# Substitutions in a nanobody directed at phosphoglycerate mutase

The site on this Pseudomonadota phosphoglycerate mutase (2,3-diphosphoglycerate-dependent) posed a problem of mixed chemistry. Its largely helical surface set methionine, valine, proline and tryptophan among polar and charged residues, so a binder had to cover nonpolar atoms while accommodating groups that prefer water.

Target sequence: MATPAIYLFRHGETEWNIEGRRQGHLNSPLTSRGRLQAQNNARCLKQNSSLAEPIIIYSSPIERARETALIMLNELSISTSSIIFDDRLKESSFGDWEGLTDPEVAERYPVSWQARMMDRWNTRPPSGESYADVNCRVSEWYKEVEFAKTTLVICHGLTSRVLRGIYMGLTHQEVFGLAEPHDGFFKLSRGIVSYIT

Starting nanobody sequence: EVQLVESGGRLVRTGGSLRLSCAASGRTESINAMGWFRQAPGKEREVVAAIDLKTSEEWHADFVKGRFTISRDNAKNTVYLQMNSLKPEDTAVYYCAALIFLGRRLKFKLYWGQGTQVTVSS

All structures and outcomes were computed, by comparing predicted interfaces, and none was measured. Numbering ran sequentially along each chain, without an antibody scheme. Each candidate was made from the reference, the best nanobody so far, and replaced it only if predicted to bind better.

## Alanine 97 to tyrosine

Ala97, in the nanobody's CDR3 loop, only grazed target Met118. Given tyrosine here, the candidate was expected to fall short of the reference in binding the target. No reliable pose emerged, possibly because the ring needed more room than the position offered.

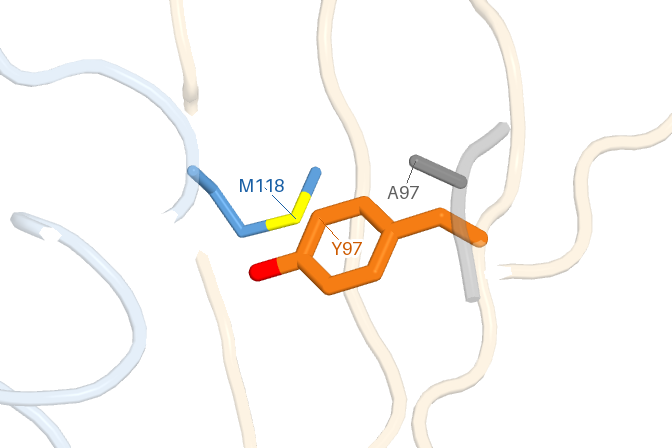
Alanine 97 to tyrosine near target Met118, with the old side chain gray, the new one orange and the target residue blue. Only one of the repeated predictions is pictured each time, with dashes for its possible hydrogen bonds; the text follows the consensus of the predictions, so the two can differ.

## Phenylalanine 108 to arginine and leucine 110 to isoleucine

In CDR3, Phe108 rested on target Met117 and Leu110 on target Met118. Relative to the reference, the candidate with arginine and isoleucine was predicted to bind worse. It could not be placed confidently. A charge beside methionine may have been unfavorable, but the two substitutions' effects were not separable.

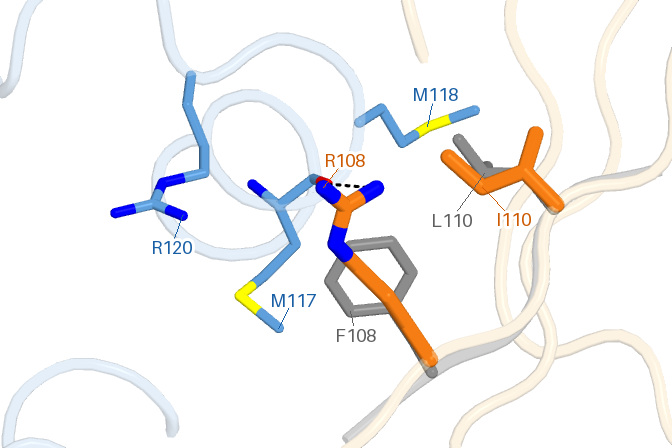
Phenylalanine 108 to arginine and leucine 110 to isoleucine, with target Met117, Met118 and Arg120.

## Phenylalanine 108 to leucine

Leucine replaced the ring lying against target Met117. The predicted interaction with the target suffered, and the pose was uncertain. Because leucine is also nonpolar, the ring's size or flat face may have mattered.

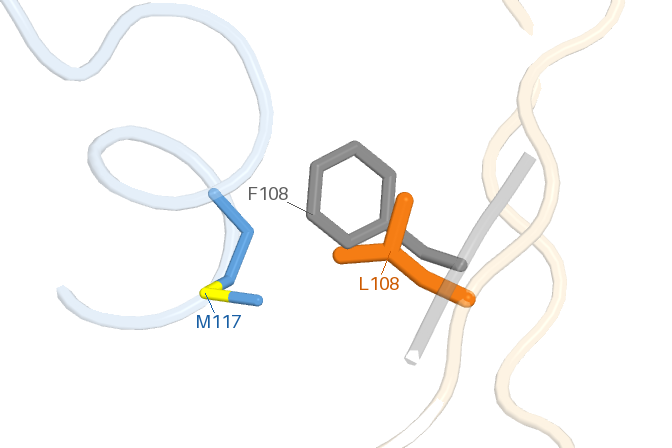
Phenylalanine 108 to leucine beside target Met117.

## Glutamate 58 to threonine and leucine 99 to methionine

Glu58 in CDR2 brushed target Val111, while Leu99 in CDR3 lay against target Met118. Given both substitutions, the candidate was expected to equal the reference in binding, and neither was kept. Thr58 remained peripheral, whereas Met99 reached target Gln114, Met117 and Met118. The cost of ordering a flexible methionine may have offset its wider reach.

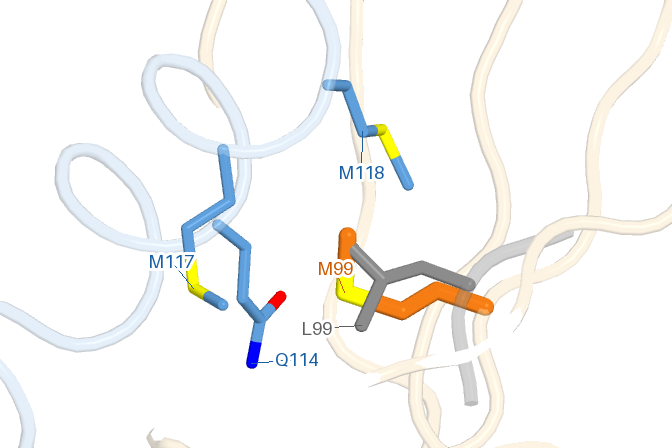
Leucine 99 to methionine with target Gln114, Met117 and Met118.

## Aspartate 52 to serine

Asp52 in CDR2 formed a hydrogen bond with target Gln114. Relative to the reference, the serine candidate was predicted to bind less well. Its placement was unresolved, but the shorter side chain plausibly gave up that bond and offered little in return.

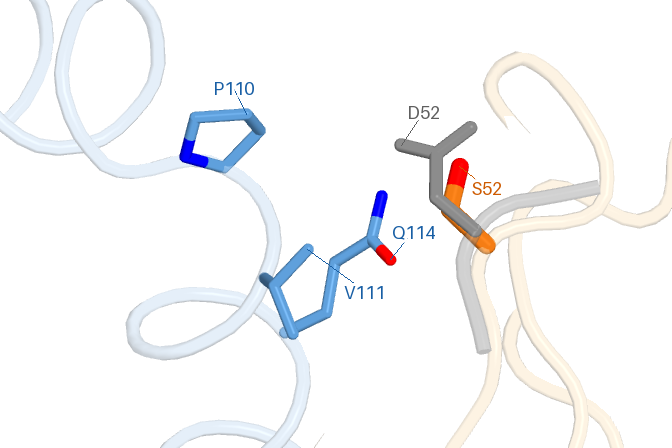
Aspartate 52 to serine with target Pro110, Val111 and Gln114.

## Aspartate 52 to leucine

Leucine replaced the same hydrogen-bond partner of target Gln114. The modelled interaction benefited, and this candidate became the reference. Leu52 settled against target Pro110, Val111 and Gln114, although nanobody Arg105 lost a backbone hydrogen bond to target Trp113. Unlike serine, leucine apparently supplied enough nonpolar surface to outweigh the lost polar contacts.

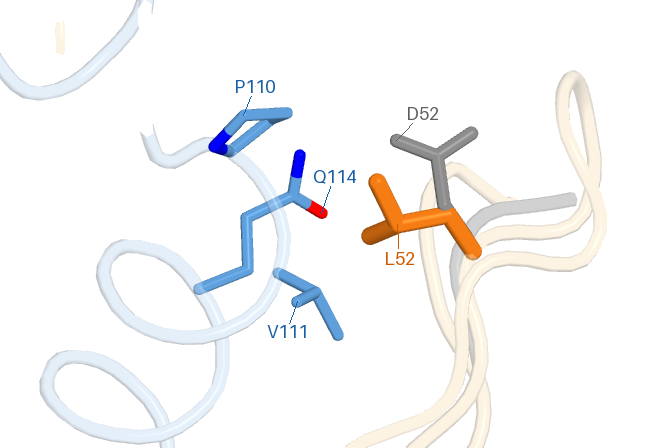
Aspartate 52 to leucine with target Pro110, Val111 and Gln114.

## Tryptophan 59 to phenylalanine and phenylalanine 108 to isoleucine

Trp59 in CDR2 spanned target Val111, Ser112, Ala115 and Thr123, and nanobody Phe108 covered target Met117. Given these two smaller side chains, the candidate was expected to fall far short of the reference in binding. No dependable pose was found. Both substitutions probably reduced packing, though their shares were unknown.

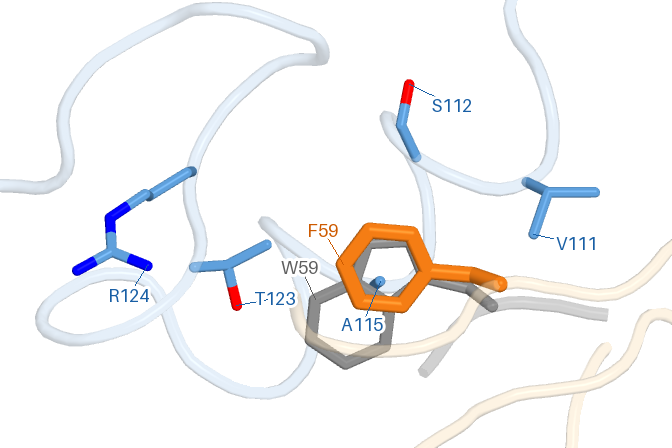
Tryptophan 59 to phenylalanine with target Val111, Ser112, Ala115, Thr123 and Arg124.

## Tryptophan 59 to aspartate

Aspartate replaced the indole ring covering that same patch around target Val111 and Ala115. Relative to the reference, the candidate was predicted to bind much worse, and it lacked a credible pose. A short, charged side chain presumably could not stand in for a broad aromatic surface.

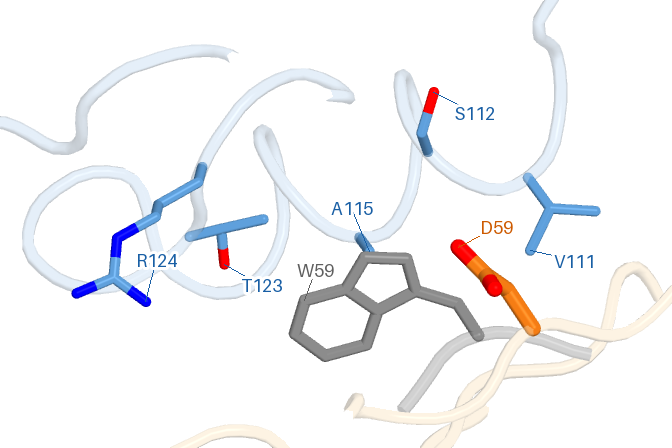
Tryptophan 59 to aspartate with target Val111, Ser112, Ala115, Thr123 and Arg124.

## Alanine 33 to leucine and phenylalanine 101 to arginine

Ala33 in CDR1 touched target Gln114, and Phe101 in CDR3 met target Gln114 and Met117. With both replaced, the computed interaction suffered. Leu33 contacted target Gln114 and Met118, Arg101 found no stable partner, and nanobody Leu52 lost its contact with Gln114. Crowding by leucine or the new charge could have been responsible.

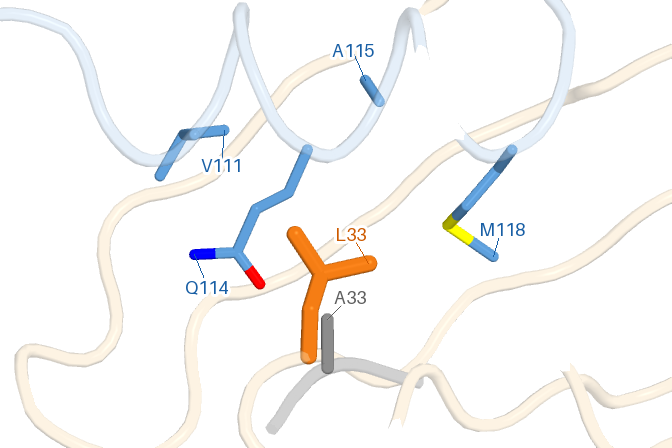
Alanine 33 to leucine with target Val111, Gln114, Ala115 and Met118.

## Phenylalanine 101 to proline

This substitution removed the ring from target Gln114 and Met117. Given proline, the candidate was expected to match the reference in binding, so phenylalanine stayed. Pro101 made no lasting contact, and nanobody Phe108 gained a contact with target Gln114 as nanobody Ala33 lost one. The ring at 101 thus seemed dispensable, perhaps because Phe108 compensated.

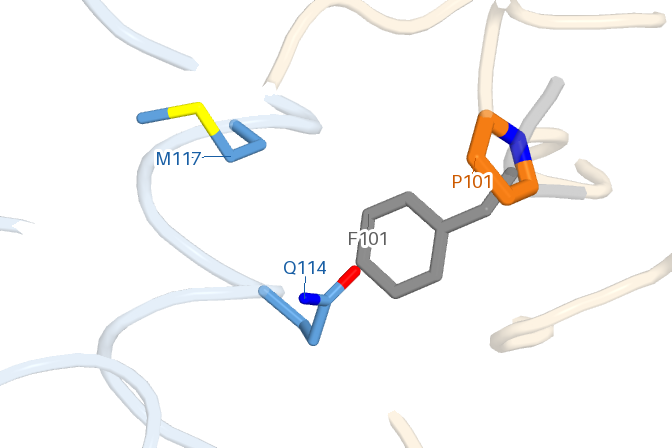
Phenylalanine 101 to proline with target Gln114 and Met117.

## Leucine 106 to phenylalanine

In the reference, Leu106 of CDR3 only skimmed target Trp113 and Met117. The phenylalanine candidate was predicted to bind better, and it became the new reference. Phe106 packed against target Pro103 and Trp113. Its larger, flat side chain likely closed a gap, and both proline and tryptophan are common partners for aromatic rings.

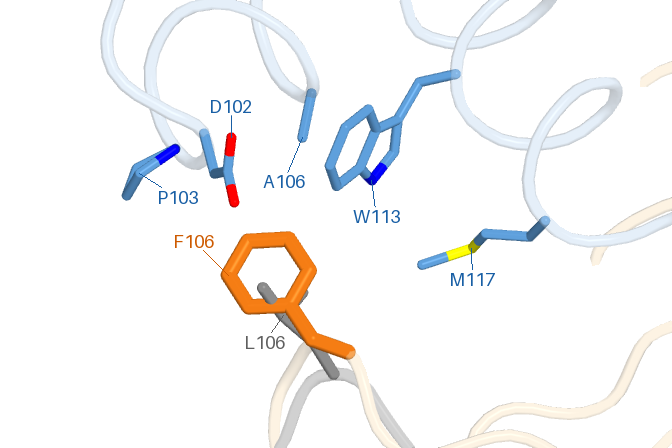
Leucine 106 to phenylalanine with target Asp102, Pro103, Ala106, Trp113 and Met117.

## Alanine 33 to serine

Serine added a hydroxyl where nanobody Ala33 met target Gln114. The predicted interaction was essentially unaffected, and alanine was retained. Ser33 formed a hydrogen bond to that glutamine, which may only have repaid the cost of removing water from both groups.

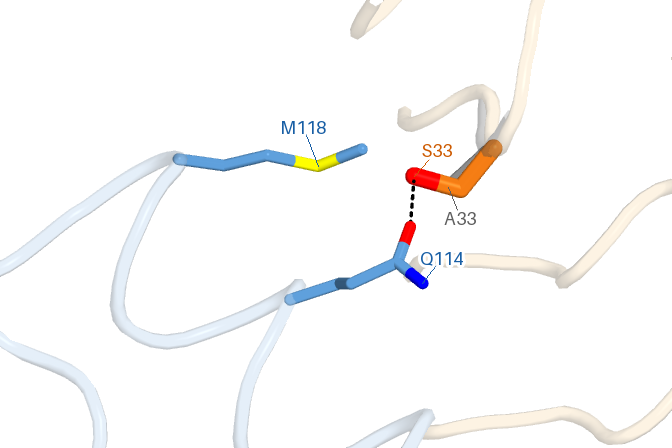
Alanine 33 to serine with target Gln114 and Met118.

## Glutamate 57 to phenylalanine

Glu57 in CDR2 lay along target Val111. Given phenylalanine, the candidate was expected to bind far less well than the reference. No trustworthy pose was available to explain this. The rigid ring may have fitted poorly, or the charge may have been useful.

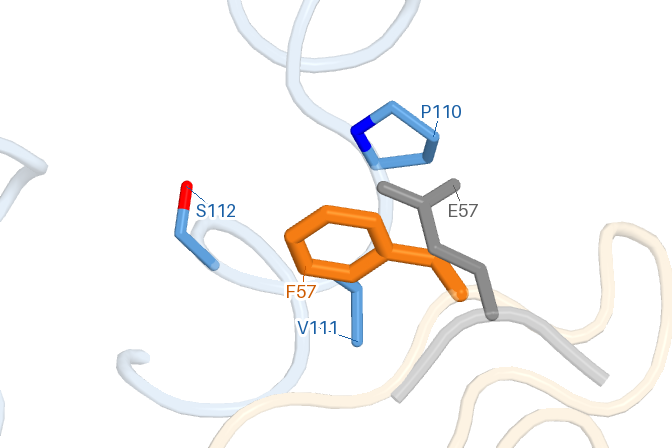
Glutamate 57 to phenylalanine, laid onto the reference pose, with target Pro110, Val111 and Ser112.

## Methionine 34 to valine and lysine 107 to aspartate

Met34 in CDR1 scarcely reached target Met118, and Lys107 in CDR3 had no consistent target contact. Relative to the reference, the candidate with both substitutions was predicted to bind better, and the pair was carried forward. Val34 remained marginal and Asp107 gained no partner, so their contacts did not explain the result. An indirect effect on loop shape or overall charge was possible.

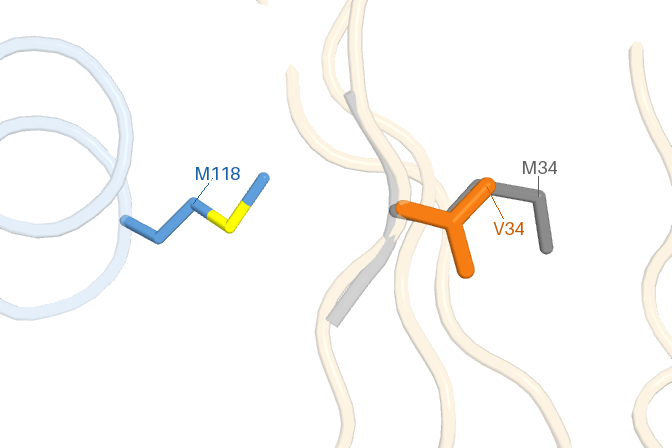
Methionine 34 to valine near target Met118.

## Glutamate 29 to serine and phenylalanine 108 to proline

Glu29 in CDR1 made no regular contact, while nanobody Phe108 still covered target Met117. With serine and proline in their places, the modelled interaction suffered. Neither new residue engaged the target steadily. Nanobody Leu99 exchanged target Met117 for Gln114, and nanobody Phe106 lost target Asp102 and Ala106. Proline may have reshaped CDR3, although its effect was not isolated.

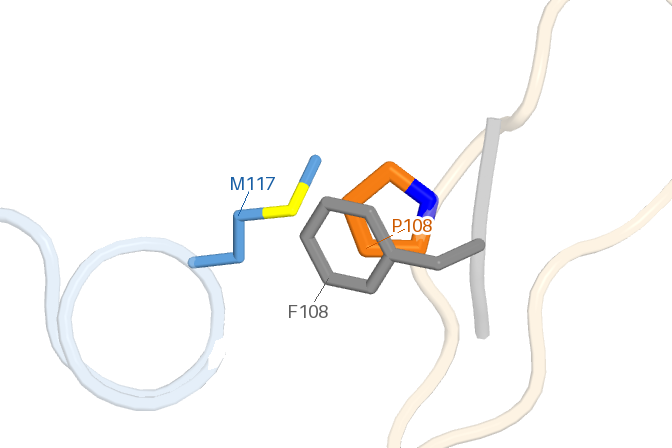
Phenylalanine 108 to proline beside target Met117.

## Leucine 99 to phenylalanine and phenylalanine 106 to leucine

Nanobody Leu99 lay against target Met117 and Met118, and nanobody Phe106 against target Asp102, Pro103, Ala106 and Trp113. Given this exchange, the candidate was expected to fall far below the reference in binding. Its pose was undetermined. Restoring Leu106 probably surrendered the earlier gain, and Phe99 may also have crowded the methionines.

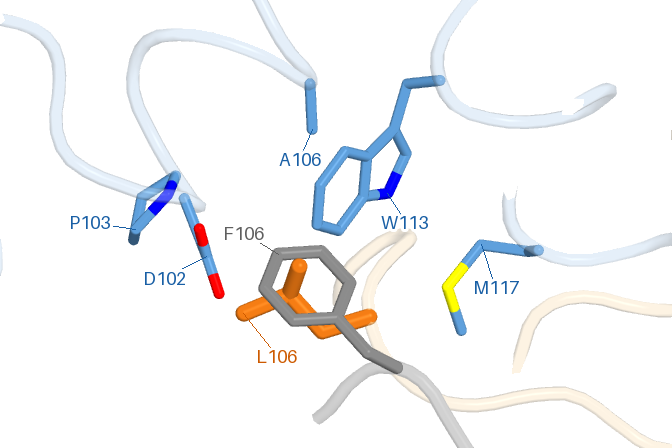
Phenylalanine 106 to leucine with target Asp102, Pro103, Ala106, Trp113 and Met117.

## The resulting design and the site's preferences

The best design combined methionine 34 to valine, aspartate 52 to leucine, leucine 106 to phenylalanine and lysine 107 to aspartate. It was predicted to bind far better than the starting nanobody, through a confidently modelled interface.

Final sequence: EVQLVESGGRLVRTGGSLRLSCAASGRTESINAVGWFRQAPGKEREVVAAILLKTSEEWHADFVKGRFTISRDNAKNTVYLQMNSLKPEDTAVYYCAALIFLGRRFDFKLYWGQGTQVTVSS

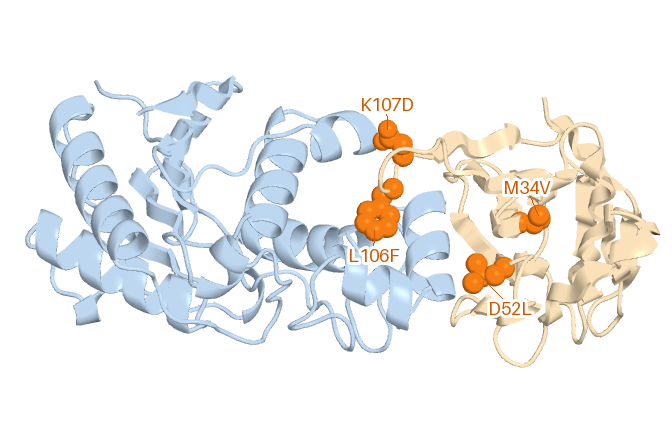
The final complex, with the target pale blue, the nanobody pale orange and the side chains that differ from the start as orange spheres.

The predictions favored nonpolar side chains shaped to each patch. In CDR2, these were leucine at 52 against target Pro110 and Val111, and tryptophan at 59 across target Val111, Ser112, Ala115 and Thr123. In CDR3, they were phenylalanine at 106 against target Pro103 and Trp113, phenylalanine at 108 on target Met117, and leucine or methionine at 99 over both target methionines. Nanobody Val34 and Asp107 were favored as a pair.

Polar framework contacts completed the modelled interface but were never varied: nanobody Glu44 and the Val47 backbone hydrogen-bonded to target His172 and Asp119, respectively, and nanobody Asp62 formed a salt bridge with target Arg124.

The modelled nanobody tolerated serine at 33 and proline at 101. The predictions argued against replacing its Trp59 or Phe108, placing serine at 52, or introducing aromatic bulk at 57, at 97 and, less certainly, at 99.